Substitutions in a minibinder against a Chloroflexota CarD-like protein

The target was the CarD-like/TRCF RNAP-interacting domain-containing protein from a Chloroflexota bacterium.

Target sequence: MQFKVGDQVIHLNHGIGQIMAIEEKQFGGAEARLFYSIVIERSTVWVPVTAEATSQLRLLVSKKALAEYRNLLRSRPAPLNPDKRQRSLELTSRLRFGSFEVQCEVMRDLAAAGWPKPLGSVDAALLRKVQDSICQEWAKVEGISVAEAAQEIAELLQENRRLYDFQKIASAK

Starting binder: MAEELKLNEEQKEFLKKFLEEIDSGDFEIIKAFDDLLVSYVGDDYGNVEITVSLDDDKRVVFKSIEDLKKYLEQ

Predicted complex (target, then binder):
């Protein structure tokens, strides 16, 4: 059993919740099966206890691990594939596995791709989605508001720009 | 015999969000919002079944995402 009652988890597609029960349930005409019951805000999500379904769940990162992720967000951004279609496919594929590290890498790299000129609509939407997901998890782990988490993350991204944006460094002269 | 769910605006919005979530590649998802229960199941052949239950006594089955979208737009 990969998760237990009380675990705070994130579902890649449905957000942050807490496992409230591990229970046999019968939905519609299907036979009874074992499910995690997860409360996310005002809704409940049932996830089958199977390798396939639980691969979309993970525990929240630890508060201690956030120091490593702050350092990652200060590190040099990696270049993205210049082909817009291939970039979108690559980033979406990487994010499908849902690690917090990958989300931070994508956020850092997409933010940097927008320094020379504004991101196109597809990239901008992906950045907003990833940044929102990071902010929600960050806020939950730190015990702060989402707005406070968003402010901290924005400051880290601006610090990254000050360190690595050659256009901004040149114009500061 | 006509089957009809009397959905309030919150319930319609929940179902619209649910439809957005299944676009992310889930093959099975079950969610509840108050008295509304919705499930989606897809198979390897492209068949889809979406079941919407209200108050445990009214159940409507949709055979496609488009059928539920049309239902919500009327």
């Amino acid at each position: 059993m990969q998760f237990k009652v009380g675990d705070q988890v994130i579902h890649l597609n449905h957000g942050i919740g807490q496992i409230m029960a591990i229970e046999e349930k019968q939905f519609g005409g299907a036979e009874a099966r074992l499910f995690y019951s997860i409360v996310i805000e005002r809704s409940t999500v049932w996830v089958p206890v199977t390798a396939e379904a639980t691969s979309q769940l993970r525990l929240l990162v630890s508060k201690k691990a956030l120091a490593e992720y702050r350092n990652l967000l200060r590190s040099r951004p990696a270049p993205l594939n210049p082909d817009k279609r291939q970039r979108s496919l690559e980033l979406t594929s990487r994010l499908r596995f849902g690690s917090f590290e990958v989300q931070c890498e994508v956020m850092r790299d997409l933010a940097a791709a927008g320094w020379p000129k504004p991101l196109g609509s597809v990239d901008a939407a992906l950045l907003r989605k990833v940044q929102d997901s990071i902010c929600q998890e960050w806020a939950k782990v730190e015990g702060i508001s989402v707005a406070e988490a968003a402010q901290e993350i924005a400051e880290l991204l601006q610090e990254n720009r000050r360190l690595y944006d050659f256009q901004k460094i040149a114009s500061a002269k | 015999m006509a089957e009809e769910l009397k959905l309030n605006e919150e319930q319609k919005e929940f179902l619209k969000k649910f439809l957005e979530e299944i676009d992310s590649g889930d093959f099975e998802i079950i969610k509840a919002f108050d008295d509304l229960l919705v499930s989606y199941v897809g198979d390897d052949y492209g068949n889809v079944e979406i079941t919407v239950s209200l108050d445990d006594d009214k159940r409507v089955v949709f055979k496609s995402i488009e059928d539920l979208k049309k239902y919500l737009e009327q």

Every structure and every statement about binding here comes from computation, not from measurement.

The first candidate carried p.Arg59Leu, which was predicted to weaken binding. In the binder's fourth strand, Arg59 had only grazed the target's Gly28, and leucine found no lasting contact. So small a loss hardly explains the result, and the starting binder was kept.

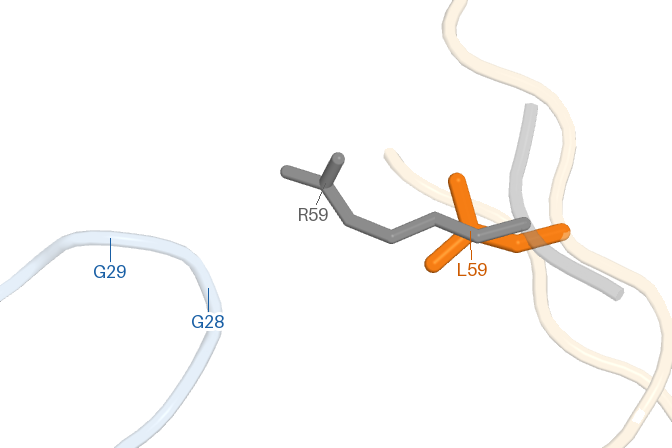
The binder's p.Arg59Leu near target Gly28 and Gly29, with the old side chain in gray, the new one in orange and target residues in blue. Dashes in these pictures mark polar contacts in a single prediction; the text counts only contacts that most of the models share.

With p.Phe33Asp, predicted affinity fell sharply. Phe33, in the binder's first strand, had rested against the target's Arg42, and with aspartate there the binder could not be placed reliably. An acid beside an arginine looks attractive, but this spot may need a nonpolar surface, and aspartate is also a poor strand former.

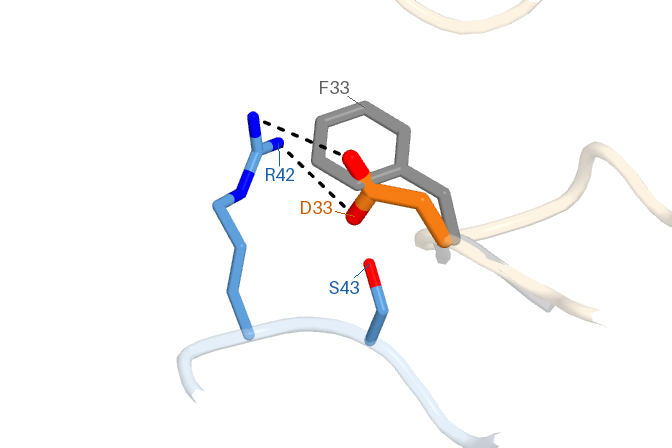
The p.Phe33Asp substitution beside target Arg42 and Ser43.

Combining p.Glu28Phe and p.Lys31Gln, both in the first strand, left predicted affinity about level. Position 28 traded a salt bridge with target Arg33 for packing against that residue and the target's Phe27 and Phe35. Gln31 kept lysine's contact with target Val45 and added a hydrogen bond to His14, while the binder's Ile29 lost touch with that histidine. Gains and losses may have cancelled, and neither substitution was retained.

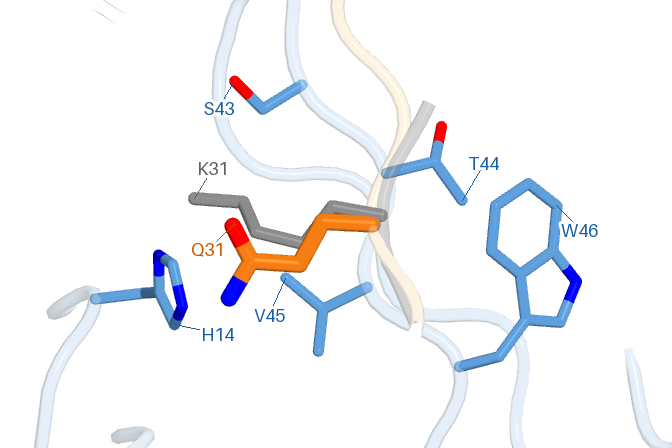
The p.Lys31Gln substitution with target His14, Ser43, Thr44, Val45 and Trp46.

The pair p.Phe14Glu and p.Asp26Leu was predicted to be harmless, though no real improvement. Position 14, in the binder's first helix, brushed target Ser43 with either side chain. In the loop that follows, leucine gave up Asp26's hydrogen bonds to target Asn13 and Gln56, which suggests they were dispensable. The starting binder remained the best design so far.

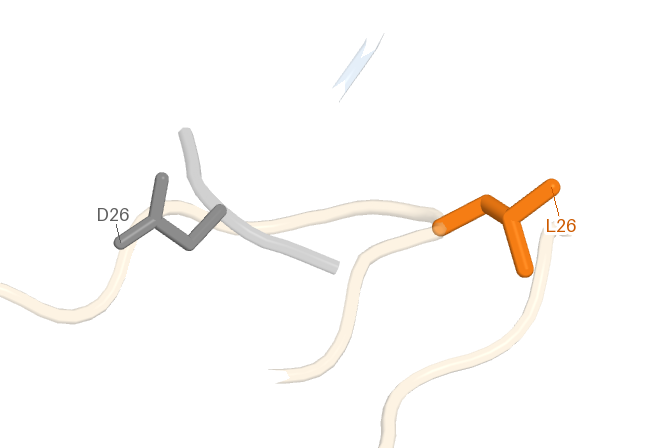
The p.Asp26Leu substitution, with the old binder laid onto the new pose and no target residue close enough to draw.

A candidate joining p.Glu10His to p.Lys31Gln was disfavored by the calculation. Gln31 hydrogen-bonded to target Ser43 and stayed against Val45. However, His10 in the first helix could not replace glutamate's salt bridge to target Arg42, and the binder's Asp34 lost its bridge to the same arginine. Leaving that charge without its partners is a plausible cause, although neither substitution was tested alone.

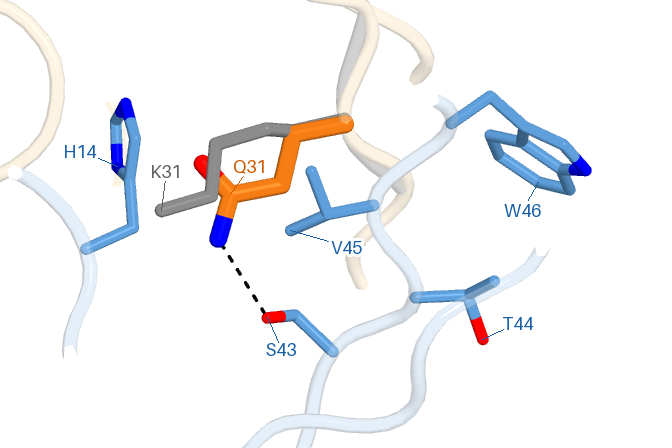
The p.Lys31Gln substitution among target His14, Ser43, Thr44, Val45 and Trp46.

Predicted affinity rose with p.Ile22Val. Ile22, in the loop after the binder's first helix, had made no consistent contact, and the smaller valine just reached the target's His14. That faint touch says little about the reason for the gain. This candidate became the best design so far.

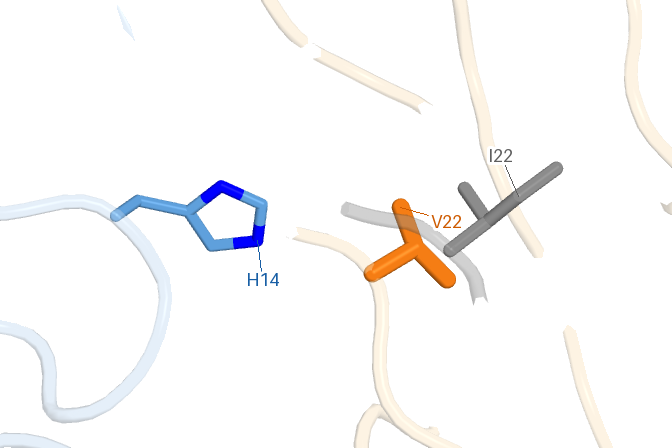
The p.Ile22Val substitution near target His14.

Together, p.Ile29Val and p.Lys31Leu were predicted to destabilize the complex severely. In the best design so far, Ile29 lay against target His11, His14 and Val45, and Lys31 against Ser43 and Val45. With both of these neighboring strand side chains changed, no dependable binding arrangement emerged, so the damage could not be traced to either one.

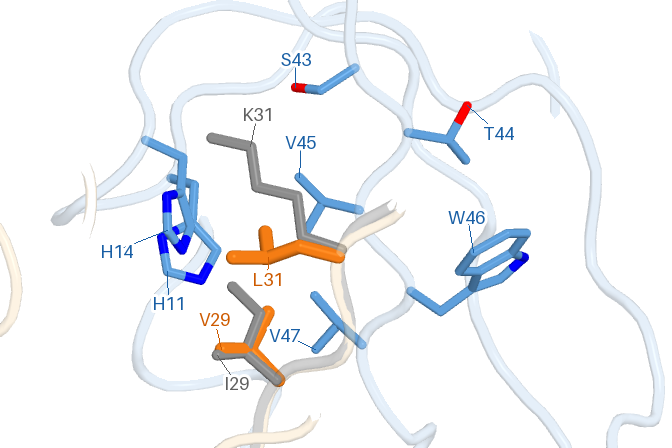
The p.Ile29Val and p.Lys31Leu substitutions with target His11, His14 and Ser43 through Val47.

The calculation favored p.Ala2Glu combined with p.Phe33Val. Position 2, at the binder's N-terminus, had no stable contact before or after. Val33 sat only lightly against target Arg42 and Ser43, where phenylalanine had pressed on Arg42. Unlike aspartate, valine is nonpolar and well suited to a strand, which may be why it was accommodated, but the gain belongs to the pair. Both substitutions were carried forward.

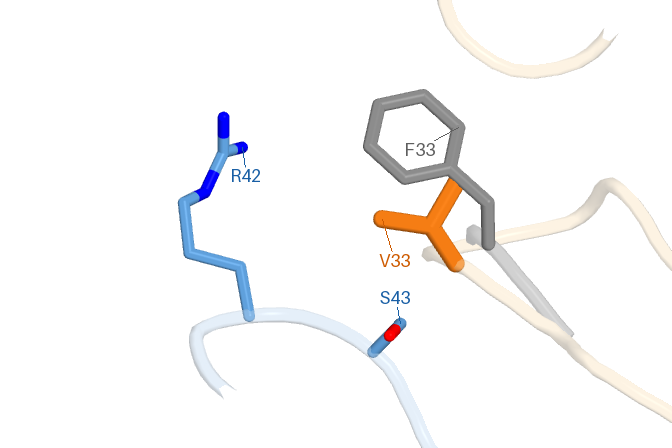
The p.Phe33Val substitution next to target Arg42 and Ser43.

On its own, p.Lys31Met was predicted to be very harmful. Methionine kept lysine's contact with target Val45 but exchanged Ser43 for His14. The two side chains have similar reach, so the missing polar tip may have been the problem. That would fit the earlier candidates, in which leucine accompanied a large drop and glutamine a smaller one or none. Lys31 stayed.

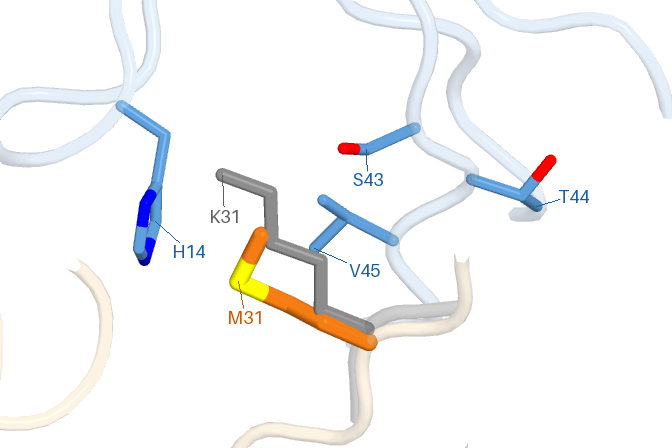
The p.Lys31Met substitution with target His14, Ser43, Thr44 and Val45.

Binding was predicted to weaken with p.Glu28Ala and p.Ala32Arg, both in the first strand. Ala28 touched the target's Phe27 but lacked glutamate's salt bridge to Arg33 and its contact with Pro48. Arg32 preserved alanine's backbone hydrogen bond to target Thr44 and its contact with Trp46. Losing the bridge without an aromatic ring to compensate may have been costly, though the bulky arginine could also have contributed.

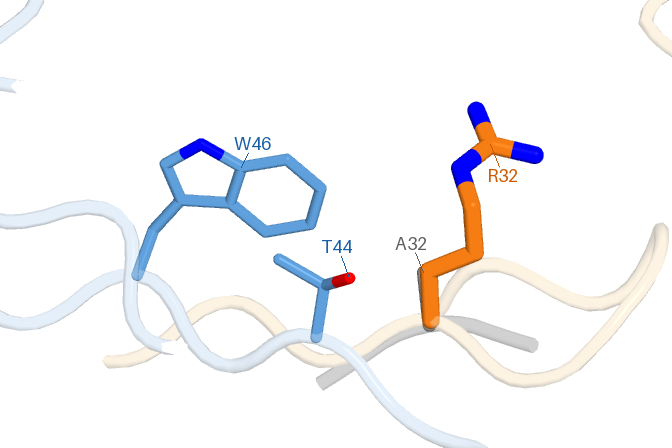
The p.Ala32Arg substitution beside target Thr44 and Trp46.

The single substitution p.Ile29Ala was predicted to stabilize the complex. Isoleucine had lain against target His11, His14, Val45 and Val47, whereas alanine merely skimmed His14. Meanwhile, the binder's Glu21 gained a backbone hydrogen bond to target Asn13, and both Glu21 and the binder's Phe27 settled against that residue. Trimming the side chain may have let this part of the binder sit closer. Ala29 joined the best design so far.

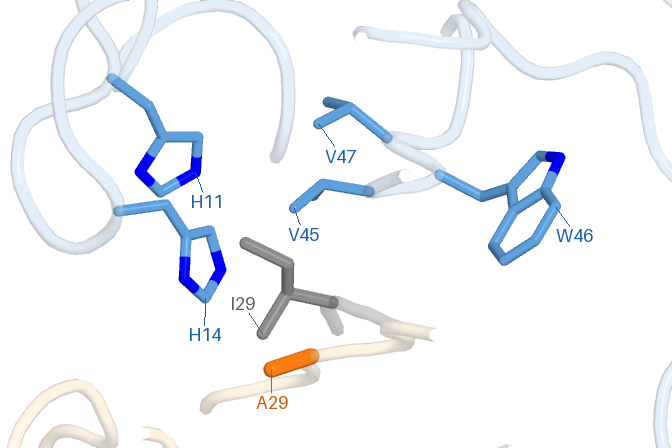
The p.Ile29Ala substitution with target His11, His14, Val45, Trp46 and Val47.

Predicted affinity dropped steeply when p.Phe14Tyr was paired with p.Phe27Trp. The binder's Phe14 had been in slight contact with target Ser43, and its Phe27, in the first strand, had leaned on Asn13. The candidate yielded no trustworthy model of the complex. Either larger ring might have crowded the interface or the binder's own core.

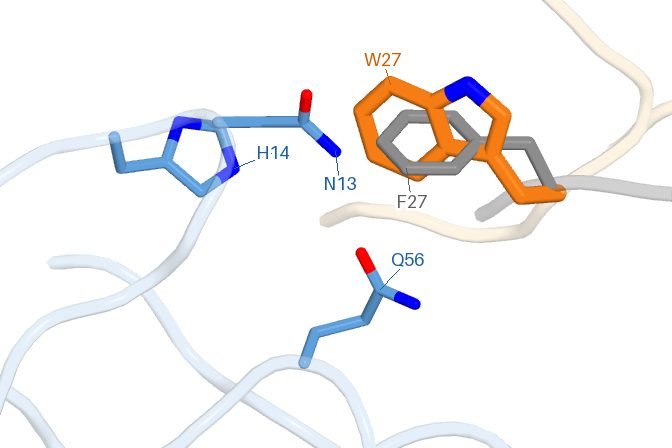
The p.Phe27Trp substitution near target Asn13, His14 and Gln56.

The calculation strongly disfavored p.Glu21Arg. From the first helix, Glu21 had nestled against target Asn13 and His14, with a backbone hydrogen bond to the former and another hydrogen bond to the latter. Arginine made neither bond and hardly reached either residue, and the binder's Phe27 also left Asn13. Renewed hydrogen bonds from binder Asp26 to target Asn13 and Gln56 evidently did not compensate.

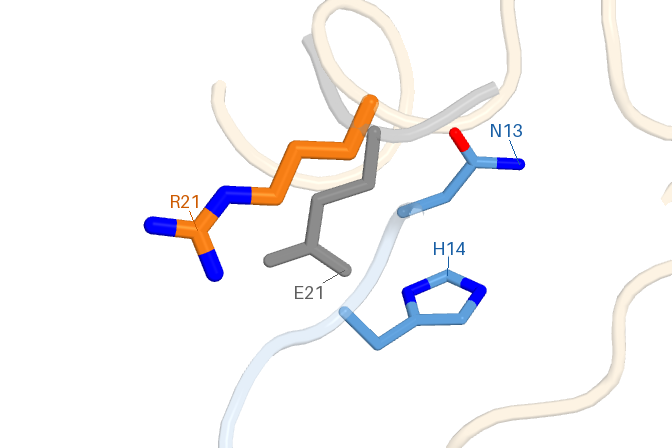
The p.Glu21Arg substitution beside target Asn13 and His14.

At the same position, p.Glu21Asn was predicted to be harmful, though less so. Asparagine stayed against target Asn13 and His14 but made neither hydrogen bond, and the binder's Phe27 again lost Asn13. Both results suggest that glutamate's length and its ability to accept a hydrogen bond suit this site, so Glu21 was kept.

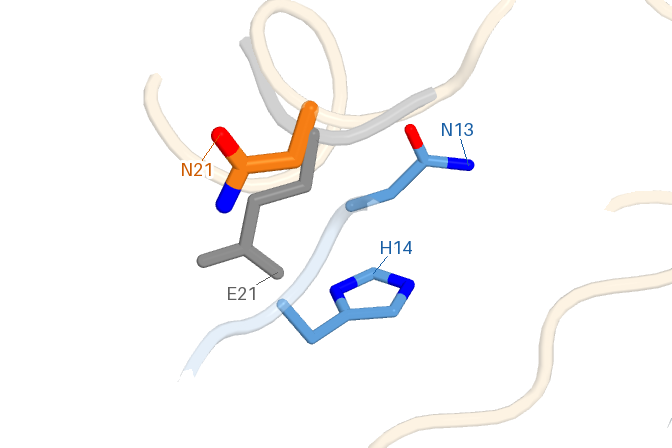
The p.Glu21Asn substitution beside target Asn13 and His14.

Introducing p.Ala29Gly with p.Ala32Met was predicted to weaken binding greatly. The binder shifted, leaving Gly29 faintly touching target Trp46 and Pro48 instead of His14. Met32 held on to target Thr44 and Trp46, but the binder's Glu21 lost its backbone bond to Asn13 and its Lys31 parted from Ser43. Glycine may have loosened the strand, or methionine may have been too large.

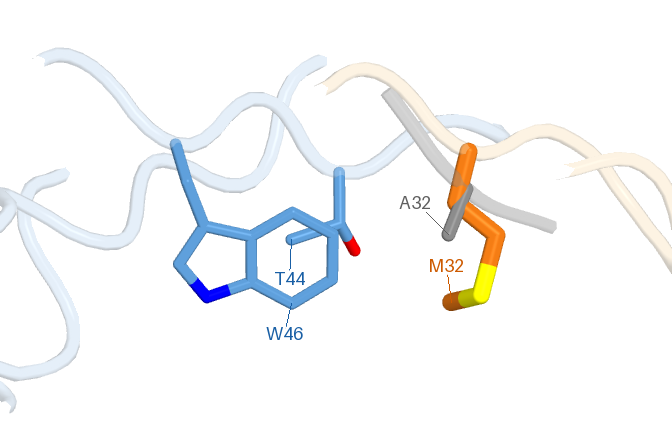
The p.Ala32Met substitution beside target Thr44 and Trp46.

The best design overall carried p.Ala2Glu, p.Ile22Val, p.Ile29Ala and p.Phe33Val. Its interface was modelled with confidence, and the calculation strongly favored it over the starting binder.

Final binder: MEEELKLNEEQKEFLKKFLEEVDSGDFEAIKAVDDLLVSYVGDDYGNVEITVSLDDDKRVVFKSIEDLKKYLEQ

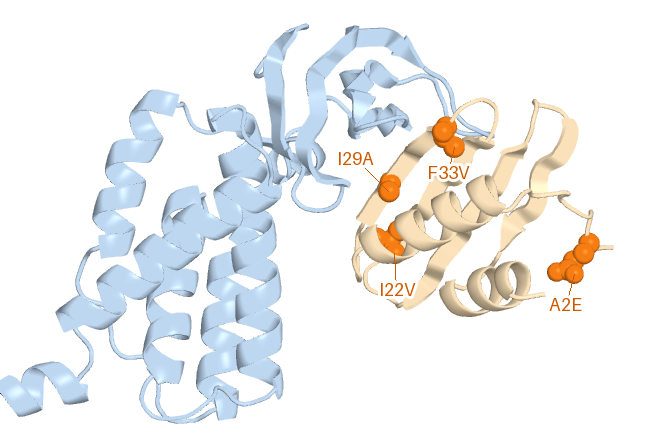
The whole final complex, with the target in pale blue, the binder in pale orange and side chains that differ from the start as orange spheres.

For this target, the predictions favor a binder strand paired with the target's own, with backbone hydrogen bonds from Ile30 to target Trp46 and from Ala32 to target Thr44. Hydrophobic Ile30 and Leu37, neither of which was varied, cover the target's Phe27 and Trp46, and Ile30 also reaches Phe35. Along the binder strand, the preferred residues are a small alanine at 29, lysine at 31 against target Ser43 and Val45, and a nonpolar residue such as valine at 33 beside target Arg42. Binder Glu21 is favored for hydrogen bonding at target Asn13 and His14. Salt bridges complete the modelled interface, linking binder Glu28, Asp34 and Lys17 to target Arg33, Arg42 and Glu41, respectively.

The predictions argue against aspartate at binder position 33, methionine at 31, arginine or asparagine at 21, and leucine at 59. With less certainty, because these were seen only in pairs, they also discourage histidine at 10, larger rings at 14 and 27, alanine at 28, valine or glycine at 29, leucine at 31 and long side chains at 32.